Scientist: An asparagine sits on a helix in the middle of this site, near two aspartates and a loop tyrosine. The target is ABC-three component system middle component 1 from Gammaproteobacteria, possibly just one domain, and the design is a 65-residue minibinder.

Target sequence: MLSDFINDAILEHSFVLVEQQYEDYNNLLFYKKELGEFQRYVITISLDEMIDALDVDVIHDKVLNYTPDNLLASPAFSKNTDLIVLLKLDNLANYKKLEEIIFSIEENPYHFKKYVLYYTEDELSFIAGKKFIDIKEILNDHAEFINYKSYPLKPCIYNMVARIFIKIPFLIMPALKKRFDTS

Starting binder: MSESEEEEKKEEKKYLLSVLFKYLVDLTSKIRQALESGEGNGEKIAEYIRMAEHVLERIIRVLSS

Computed backbone of the complex, before any changes:
């Protein structure tokens, strides 16, 4: 599951999984990072384009309905929270049909800053069994970059990993300018 | 429990209740709008009602704690 991989990345960045207050459900997870005087929060919600409504109001209502009371009780929660939507697509080409909806979710100004990380099962298979530290090196692999540029519509590990680093707000794209800056 | 800690807990409870009530109002507004629009999506309306029920249970729990 992509959520398991993203969970590991979040924990490696000093976030702690918040204890669930409501019984359901593995597709909505809450994380907190404390640095003494301020707090940061990350929420992951897993959606499937074939099952779930891709509607920002529905997403917000679902998140708020299952947010633990101790997080809702903190004014810092509403101000310092990133929502990561993990969107499973049946086919990478379906992104073209969903592009405007995804953009409208990410640009929506209410409640949380939102990021949509879309992916396919084929792309997930590329990172299966790899640890977060190991996939970071793929962004340094020039041959994988050239392969991606040669076949941009074909699922590949470079594209999947690049998308992860672009969409996950606490990940820093490793020197992308430096590695690919030939100007 | 110190007097300062007791006041902090009261303020957190008050804030949480205000958030939950605001959310409840938002959900009931969505239900009314769906009914008035005539877009008769009974499944969507039922989902909003279940969410509102859950919010009410949360409010009751906070008030009784």
């Amino acid at each position: 599951m992509l959520s398991d991989f993203i969970n590991d990345a979040i924990l490696e960045h000093s976030f702690v999984l918040v204890e669930q207050q409501y019984e359901d459900y593995n597709n909505l997870l809450f994380y907190k990072k404390e640095l003494g005087e301020f707090q940061r929060y990350v929420i992951t919600i897993s959606l499937d384009e074939m099952i779930d409504a891709l509607d920002v109001d529905v997403i917000h209502d679902k998140v708020l309905n299952y947010t633990p009371d101790n997080l809702l009780a903190s004014p810092a929660f509403s101000k310092n929270t990133d929502l990561i939507v993990l969107l499973k697509l049946d086919n990478l080409a379906n992104y073209k049909k969903l592009e405007e909806i995804i953009f409208s979710i990410e640009e929506n100004p209410y409640h949380f800053k939102k990021y949509v990380l879309y992916y396919t099962e084929d792309e997930l298979s590329f990172i299966a069994g790899k640890k977060f530290i190991d996939i970071k090196e793929i962004l340094n692999d020039h041959a994988e970059f050239i392969n991606y540029k040669s076949y941009p519509l074909k699922p590949c590990i470079y594209n999947m990993v690049a998308r992860i680093f672009i969409k996950i707000p606490f990940l820093i794209m490793p020197a992308l300018k430096k590695r690919f800056d030939t100007s | 429990m110190s007097e300062s800690e007791e006041e902090e807990k009261k303020e957190e409870k008050k804030y949480l209740l205000s958030v939950l009530f605001k959310y409840l109002v938002d959900l009931t507004s969505k239900i009314r709008q769906a009914l008035e629009s005539g877009e008769g999506n009974g499944e969507k309306i039922a989902e909003y009602i279940r969410m509102a029920e859950h919010v009410l249970e949360r409010i009751i729990r906070v008030l009784s704690s």

Colleague: That is the target's Asn65, and both binder helices reach it. All structures and effects on binding here come from prediction, not laboratory measurement.

Scientist: Take Y15W with H54Q. The binder's Tyr15 rests on the target's Ala73 and Pro75, while its His54 touches the target's Tyr22 and hydrogen-bonds to Asn65. What happens?

Colleague: This mutant is predicted to bind more weakly than the start, and it cannot be placed reliably. Tryptophan may be too bulky, or glutamine may miss the hydrogen bonds, but the two effects can't be separated.

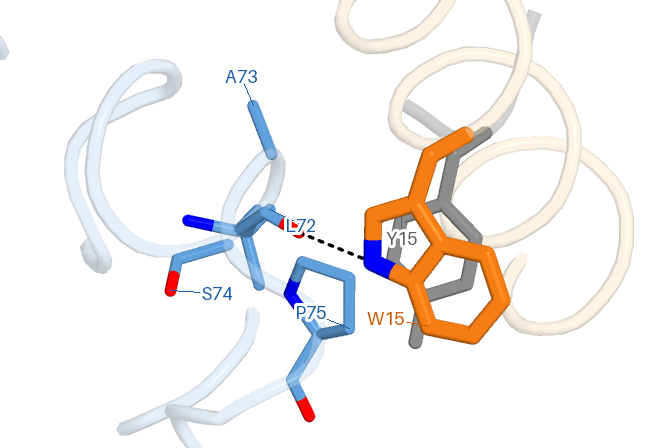
Y15W beside the target's Ala73 and Pro75, with the old side chain gray, the new one orange and target residues blue. These views use one predicted model apiece and draw its polar contacts as dashes; the text follows the consensus of the predictions, so the two can differ.

Scientist: What about V19Y? The binder's Val19 only grazes the target's Leu72.

Colleague: That is a predicted loss, with an uncertain binding position. Perhaps a large ring has no room where the compact valine sits.

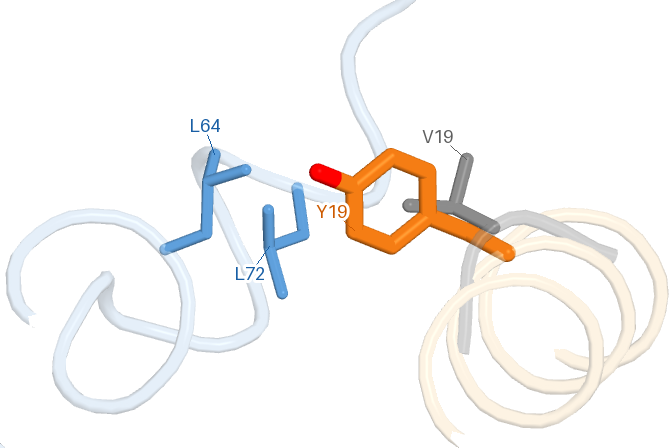
V19Y near the target's Leu64 and Leu72.

Scientist: The binder's Met51, on the second helix, lies against the target's Asp61 and Asn65. How does M51I fare?

Colleague: It scores below the start, and no dependable complex emerges. Isoleucine is also hydrophobic, but it is shorter and branches near the backbone, so it may not reach across that surface.

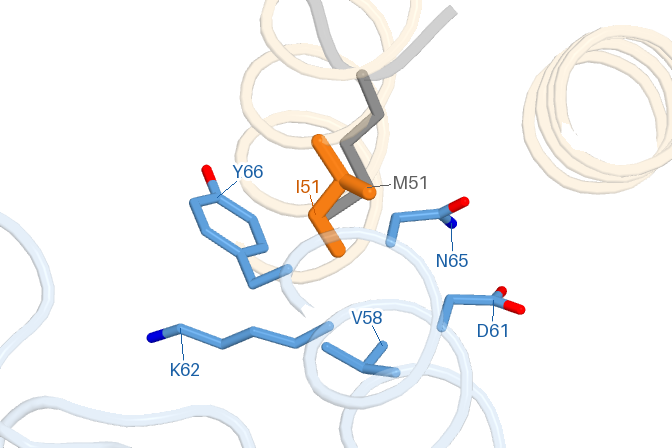
M51I facing the target's Asp61, Lys62 and Asn65.

Scientist: Consider E12D, L16Y and V55A together. The binder's Leu16 covers the target's Asp69, Leu72 and Ala73, while Glu12 brushes that same Ala73 and Val55 brushes the target's Asn65.

Colleague: Predicted binding is weaker, and the arrangement is uncertain. I suspect tyrosine fits poorly in the leucine's place, though either other mutation could contribute.

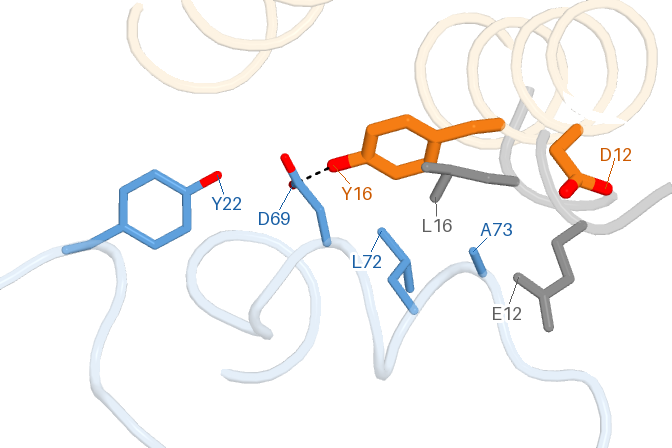
L16Y and E12D near the target's Asp69, Leu72 and Ala73.

Scientist: And L20V, Y48H and R61Y? The old residues are all peripheral: Leu20 skims the target's Leu72, Tyr48 its Asp61, and Arg61 its Gln21 and Tyr22.

Colleague: The mutant scores below the start and has no trustworthy placement. Such light contacts don't explain the loss.

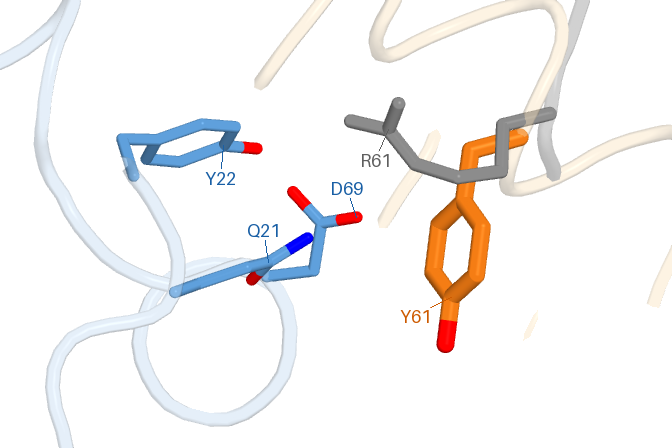
R61Y, laid onto the earlier design's pose, near the target's Gln21, Tyr22 and Asp69.

Scientist: What of L16R with R58E? Leu16 covers the patch around the target's Leu72. The binder's Arg58 forms a salt bridge with the target's Asp69, leans on and hydrogen-bonds to its Tyr22, and bonds to its backbone at Leu64, Asn65 and Thr67.

Colleague: The predicted loss is large, and the binder's position is unresolved. Glutamate cannot donate arginine's hydrogen bonds and would repel the target's Asp69, while Arg16 brings charge to a partly hydrophobic patch. Either could be costly.

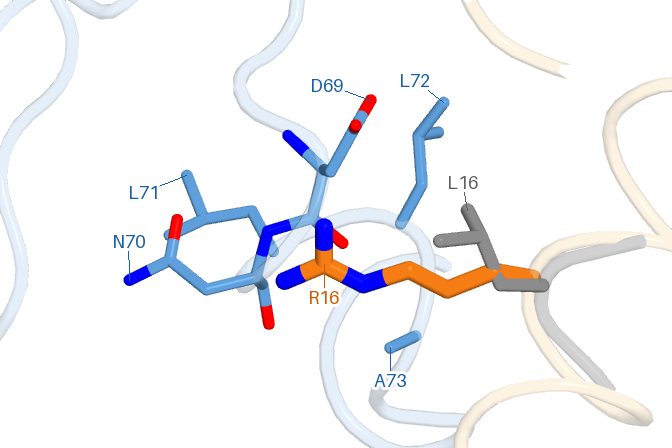
L16R, laid onto the earlier design's pose, by the target's Asp69, Leu72 and Ala73.

Scientist: Now K30R with R61M. The binder's Lys30 makes a salt bridge to the target's Asp61, and the binder's Arg61 lightly meets the target's Gln21 and Tyr22.

Colleague: It is predicted to bind more weakly, again without a reliable structure. Position 30 stays positive, but position 61 loses its charge near an acidic surface. That may matter, as may arginine's different shape at 30.

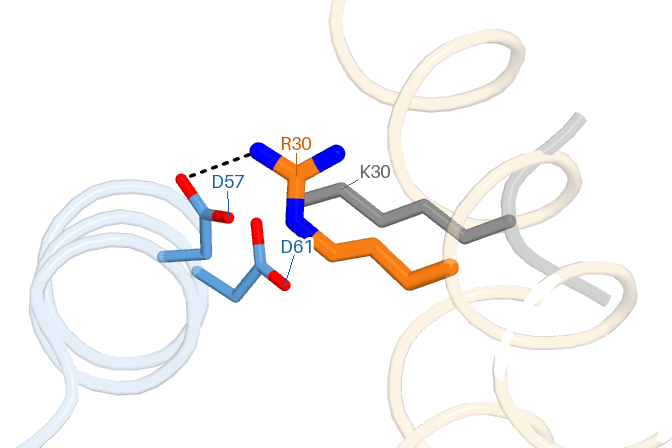
K30R opposite the target's Asp57 and Asp61.

Scientist: The binder's Tyr23 lies on the target's Leu64 and Asn65 and hydrogen-bonds to the backbone of its Asp61. What does Y23Q do?

Colleague: It brings a predicted gain and becomes the best design so far. Gln23 hardly reaches the target's Leu64 and Leu72, but the binder's Leu27 now meets the target's Asp61. Salt bridges also appear from the binder's Lys44 and Glu47 to the target's Asp55 and Lys62, respectively. Tyrosine's hydrogen bond is evidently dispensable, and removing that side chain may let the helices settle differently.

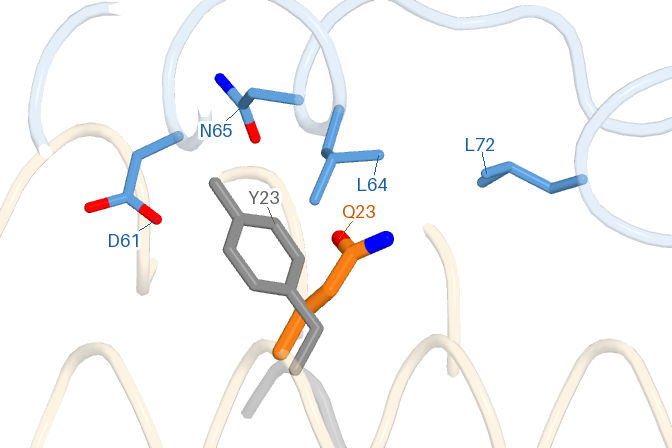
Y23Q among the target's Asp61, Leu64, Asn65 and Leu72.

Scientist: Keeping Gln23, what about Y15D and R61F? Tyr15 sits on the target's Ala73 and Pro75, and the binder's Arg61 just reaches the target's Tyr22.

Colleague: This mutant scores below the best design so far. Neither new residue holds a contact. The binder's Lys44 gains the target's Val58, but Leu16 leaves the target's Ala73 and Arg58 loses its bond to the target's Leu64 backbone. Aspartate probably suits the nonpolar patch poorly, though losing the arginine may also count.

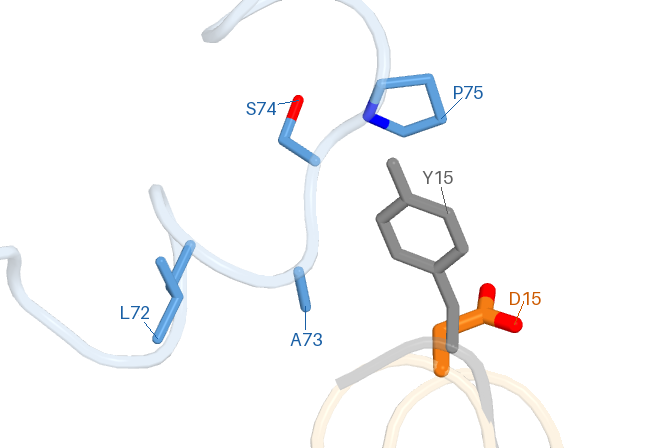
Y15D beside the target's Ala73, Ser74 and Pro75.

Scientist: Take S4G, Q23F and L56V. The binder's Ser4 and Leu56 have no lasting target contact, and Gln23 only skims the target's Leu64 and Leu72.

Colleague: Predicted binding is stronger, so all three carry forward. Phe23 lies against the target's Asp61, Leu64 and Asn65, while Gly4 and Val56 stay clear of the target. The contacts gained through the binder's Leu27, Lys44 and Glu47 disappear. A ring without tyrosine's hydroxyl may fit best here, although Phe23 isn't tested alone.

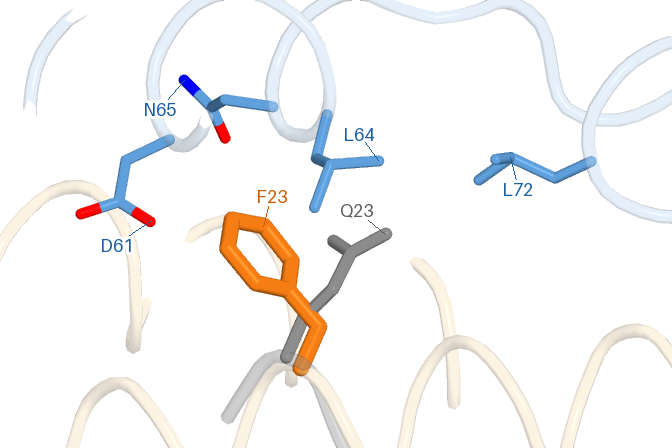
Q23F against the target's Asp61, Leu64 and Asn65.

Scientist: On that design, the binder's Met51 touches the target's Asp61, Lys62 and Asn65. How does M51F do?

Colleague: It is predicted to bind much more weakly. Phe51 touches the same residues, but the binder shifts, and its Arg61 loses a hydrogen bond to the target's Tyr22 and a salt bridge to Asp69 that it had acquired. In these surroundings, the rigid ring may push the helix out of place.

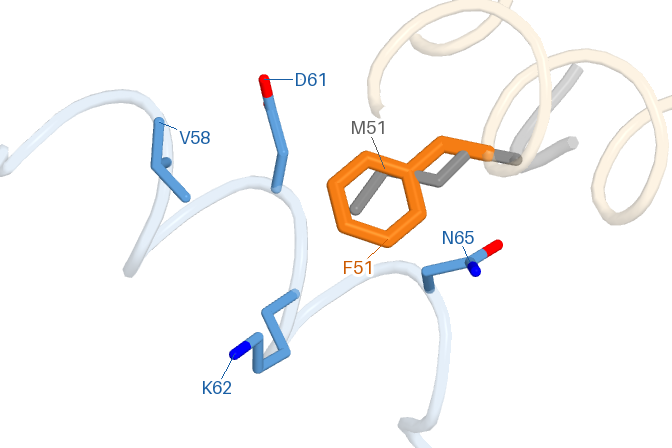
M51F by the target's Val58, Asp61, Lys62 and Asn65.

Scientist: How about Y15V with H54Y? Tyr15 now spans the target's Ala73, Ser74 and Pro75. His54 touches the target's Tyr22 and hydrogen-bonds to its Asn65.

Colleague: The result is a predicted loss. The binder moves, putting Val15 on the target's Leu92 and Ala93 and Tyr54 on its Phe145. The binder's Leu16 leaves the target's Ala73, and Arg58 loses bonds to the target's Tyr22 and Leu64. Valine may be too small, or tyrosine too long, to hold the original site.

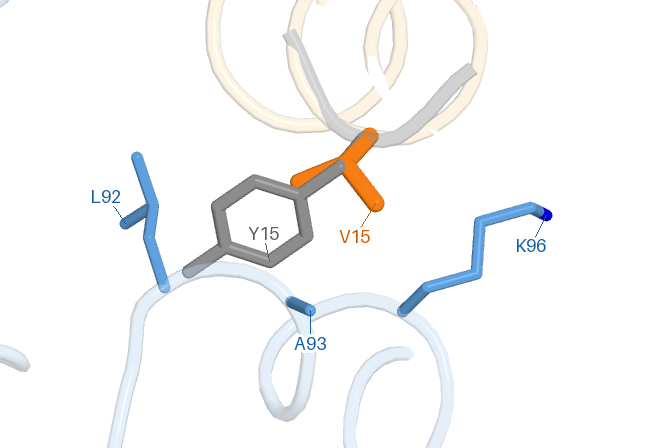
Y15V, with the old binder laid onto the new pose, near the target's Leu92, Ala93 and Lys96.

Scientist: And Y15H with H54N, replacing the same tyrosine by the target's Pro75 and the same histidine by its Asn65?

Colleague: This mutant is predicted to bind more tightly and becomes the best design so far. His15 keeps a ring on the target's Ala73 and Pro75, and Asn54 hydrogen-bonds to both the side chain and backbone of the target's Asn65. Asparagine is shorter than glutamine or tyrosine and may place its polar group better, though the credit belongs to the pair.

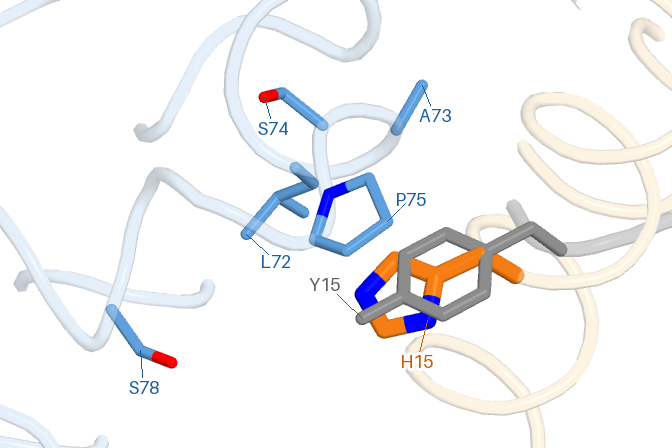
Y15H beside the target's Ala73, Ser74 and Pro75.

Scientist: From there, consider M51F, V55A and S64K. Met51 still touches the target's Asp61, Lys62 and Asn65, while the binder's Val55 and Ser64 make no consistent contact.

Colleague: It scores above the best design so far, and all three are kept. Phe51 holds those contacts and adds the target's Tyr66. The binder's Asn54 gives up its backbone bond to the target's Asn65 but now touches and hydrogen-bonds to its Tyr22. Ala55 and Lys64 stay off the target.

Scientist: Why would M51F behave differently here?

Colleague: Positions 54 and 55 lie about one helical turn from 51, and both are now smaller, which may make room for the ring. That is an inference, since His15 and Lys64 also differ from the earlier mutant.

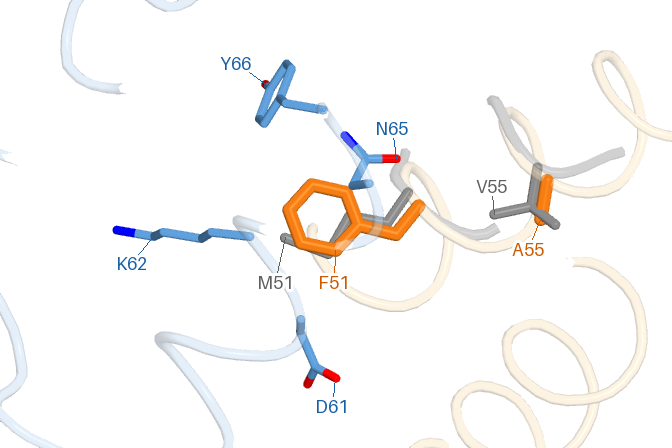
M51F and V55A near the target's Asp61, Lys62, Asn65 and Tyr66.

Scientist: What about E12A with K30P? The binder's Glu12 now rests on the target's Ala73, and Lys30 pairs with the target's Asp61.

Colleague: Predicted binding is far weaker, with no credible placement. Proline cannot make the salt bridge and tends to break helices, so it is the likelier cause, though alanine may also lose Glu12's contact.

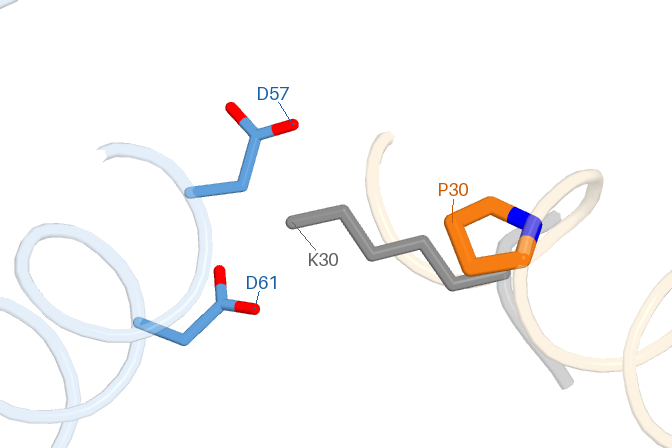
K30P, laid onto the earlier design's pose, opposite the target's Asp57 and Asp61.

Scientist: And Y48K with R50F? The binder's Tyr48 grazes the target's Asp61, and Arg50 has no regular partner on the target.

Colleague: Predicted binding is essentially unchanged, so neither is kept. Lys48 forms salt bridges with the target's Asp57 and Asp61, and Phe50 brushes its Tyr66, but the binder's Asn54 loses its hydrogen bond to the target's Tyr22. These effects may cancel, or exposed salt bridges may simply add little.

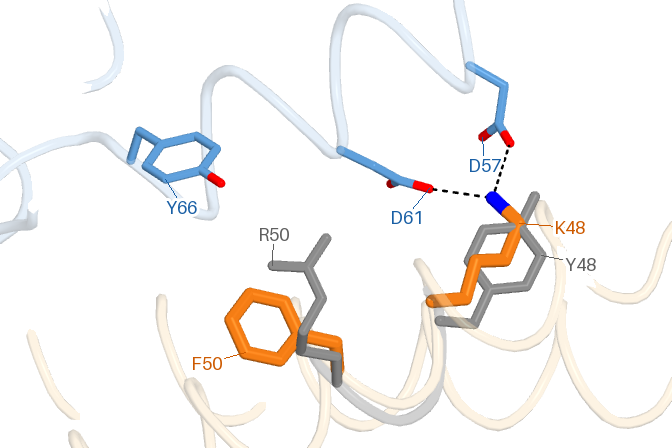
Y48K and R50F near the target's Asp57, Asp61 and Tyr66.

Scientist: Which design comes out best overall?

Colleague: The one carrying S4G, Y15H, Y23F, M51F, H54N, V55A, L56V and S64K. It is predicted to bind far more tightly than the start, with a confidently modelled interface.

Its sequence: MSEGEEEEKKEEKKHLLSVLFKFLVDLTSKIRQALESGEGNGEKIAEYIRFAENAVERIIRVLKS

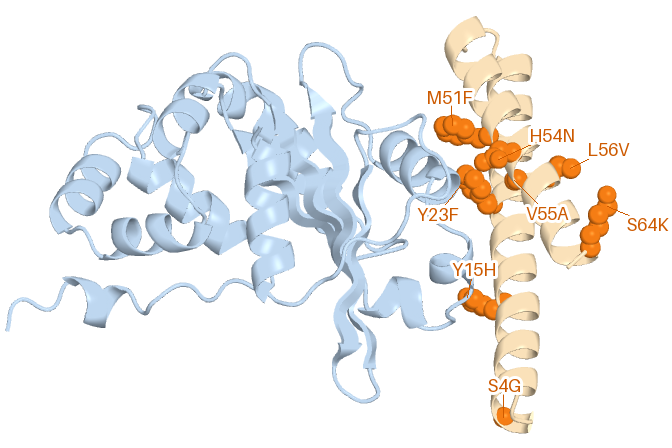
The whole final complex, with the target pale blue, the binder pale orange and side chains that differ from the start as orange spheres.

Scientist: So what does this target want from a binder?

Colleague: On the binder's first helix, the predictions favor a modest ring at 15 against the target's Ala73 and Pro75, and leucine at 16 and valine at 19 against its Leu72. They favor phenylalanine at 23 over the target's Leu64 and Asn65, and lysine at 30 for its Asp61.

On the second helix, they favor asparagine at 54 to hydrogen-bond with the target's Asn65 and Tyr22, and arginines at 58 and 61 for its Asp69, with Arg58 also bonding to the target's backbone. Phenylalanine at 51, reaching the target's Tyr66, is favored only in the design with smaller neighbors at 54 and 55.

They disfavor tyrosine at 19 and isoleucine at 51. With less certainty, because those mutations come in groups, they also disfavor replacing Leu16, removing the positive charge at 58 or 61, and putting proline into the first helix.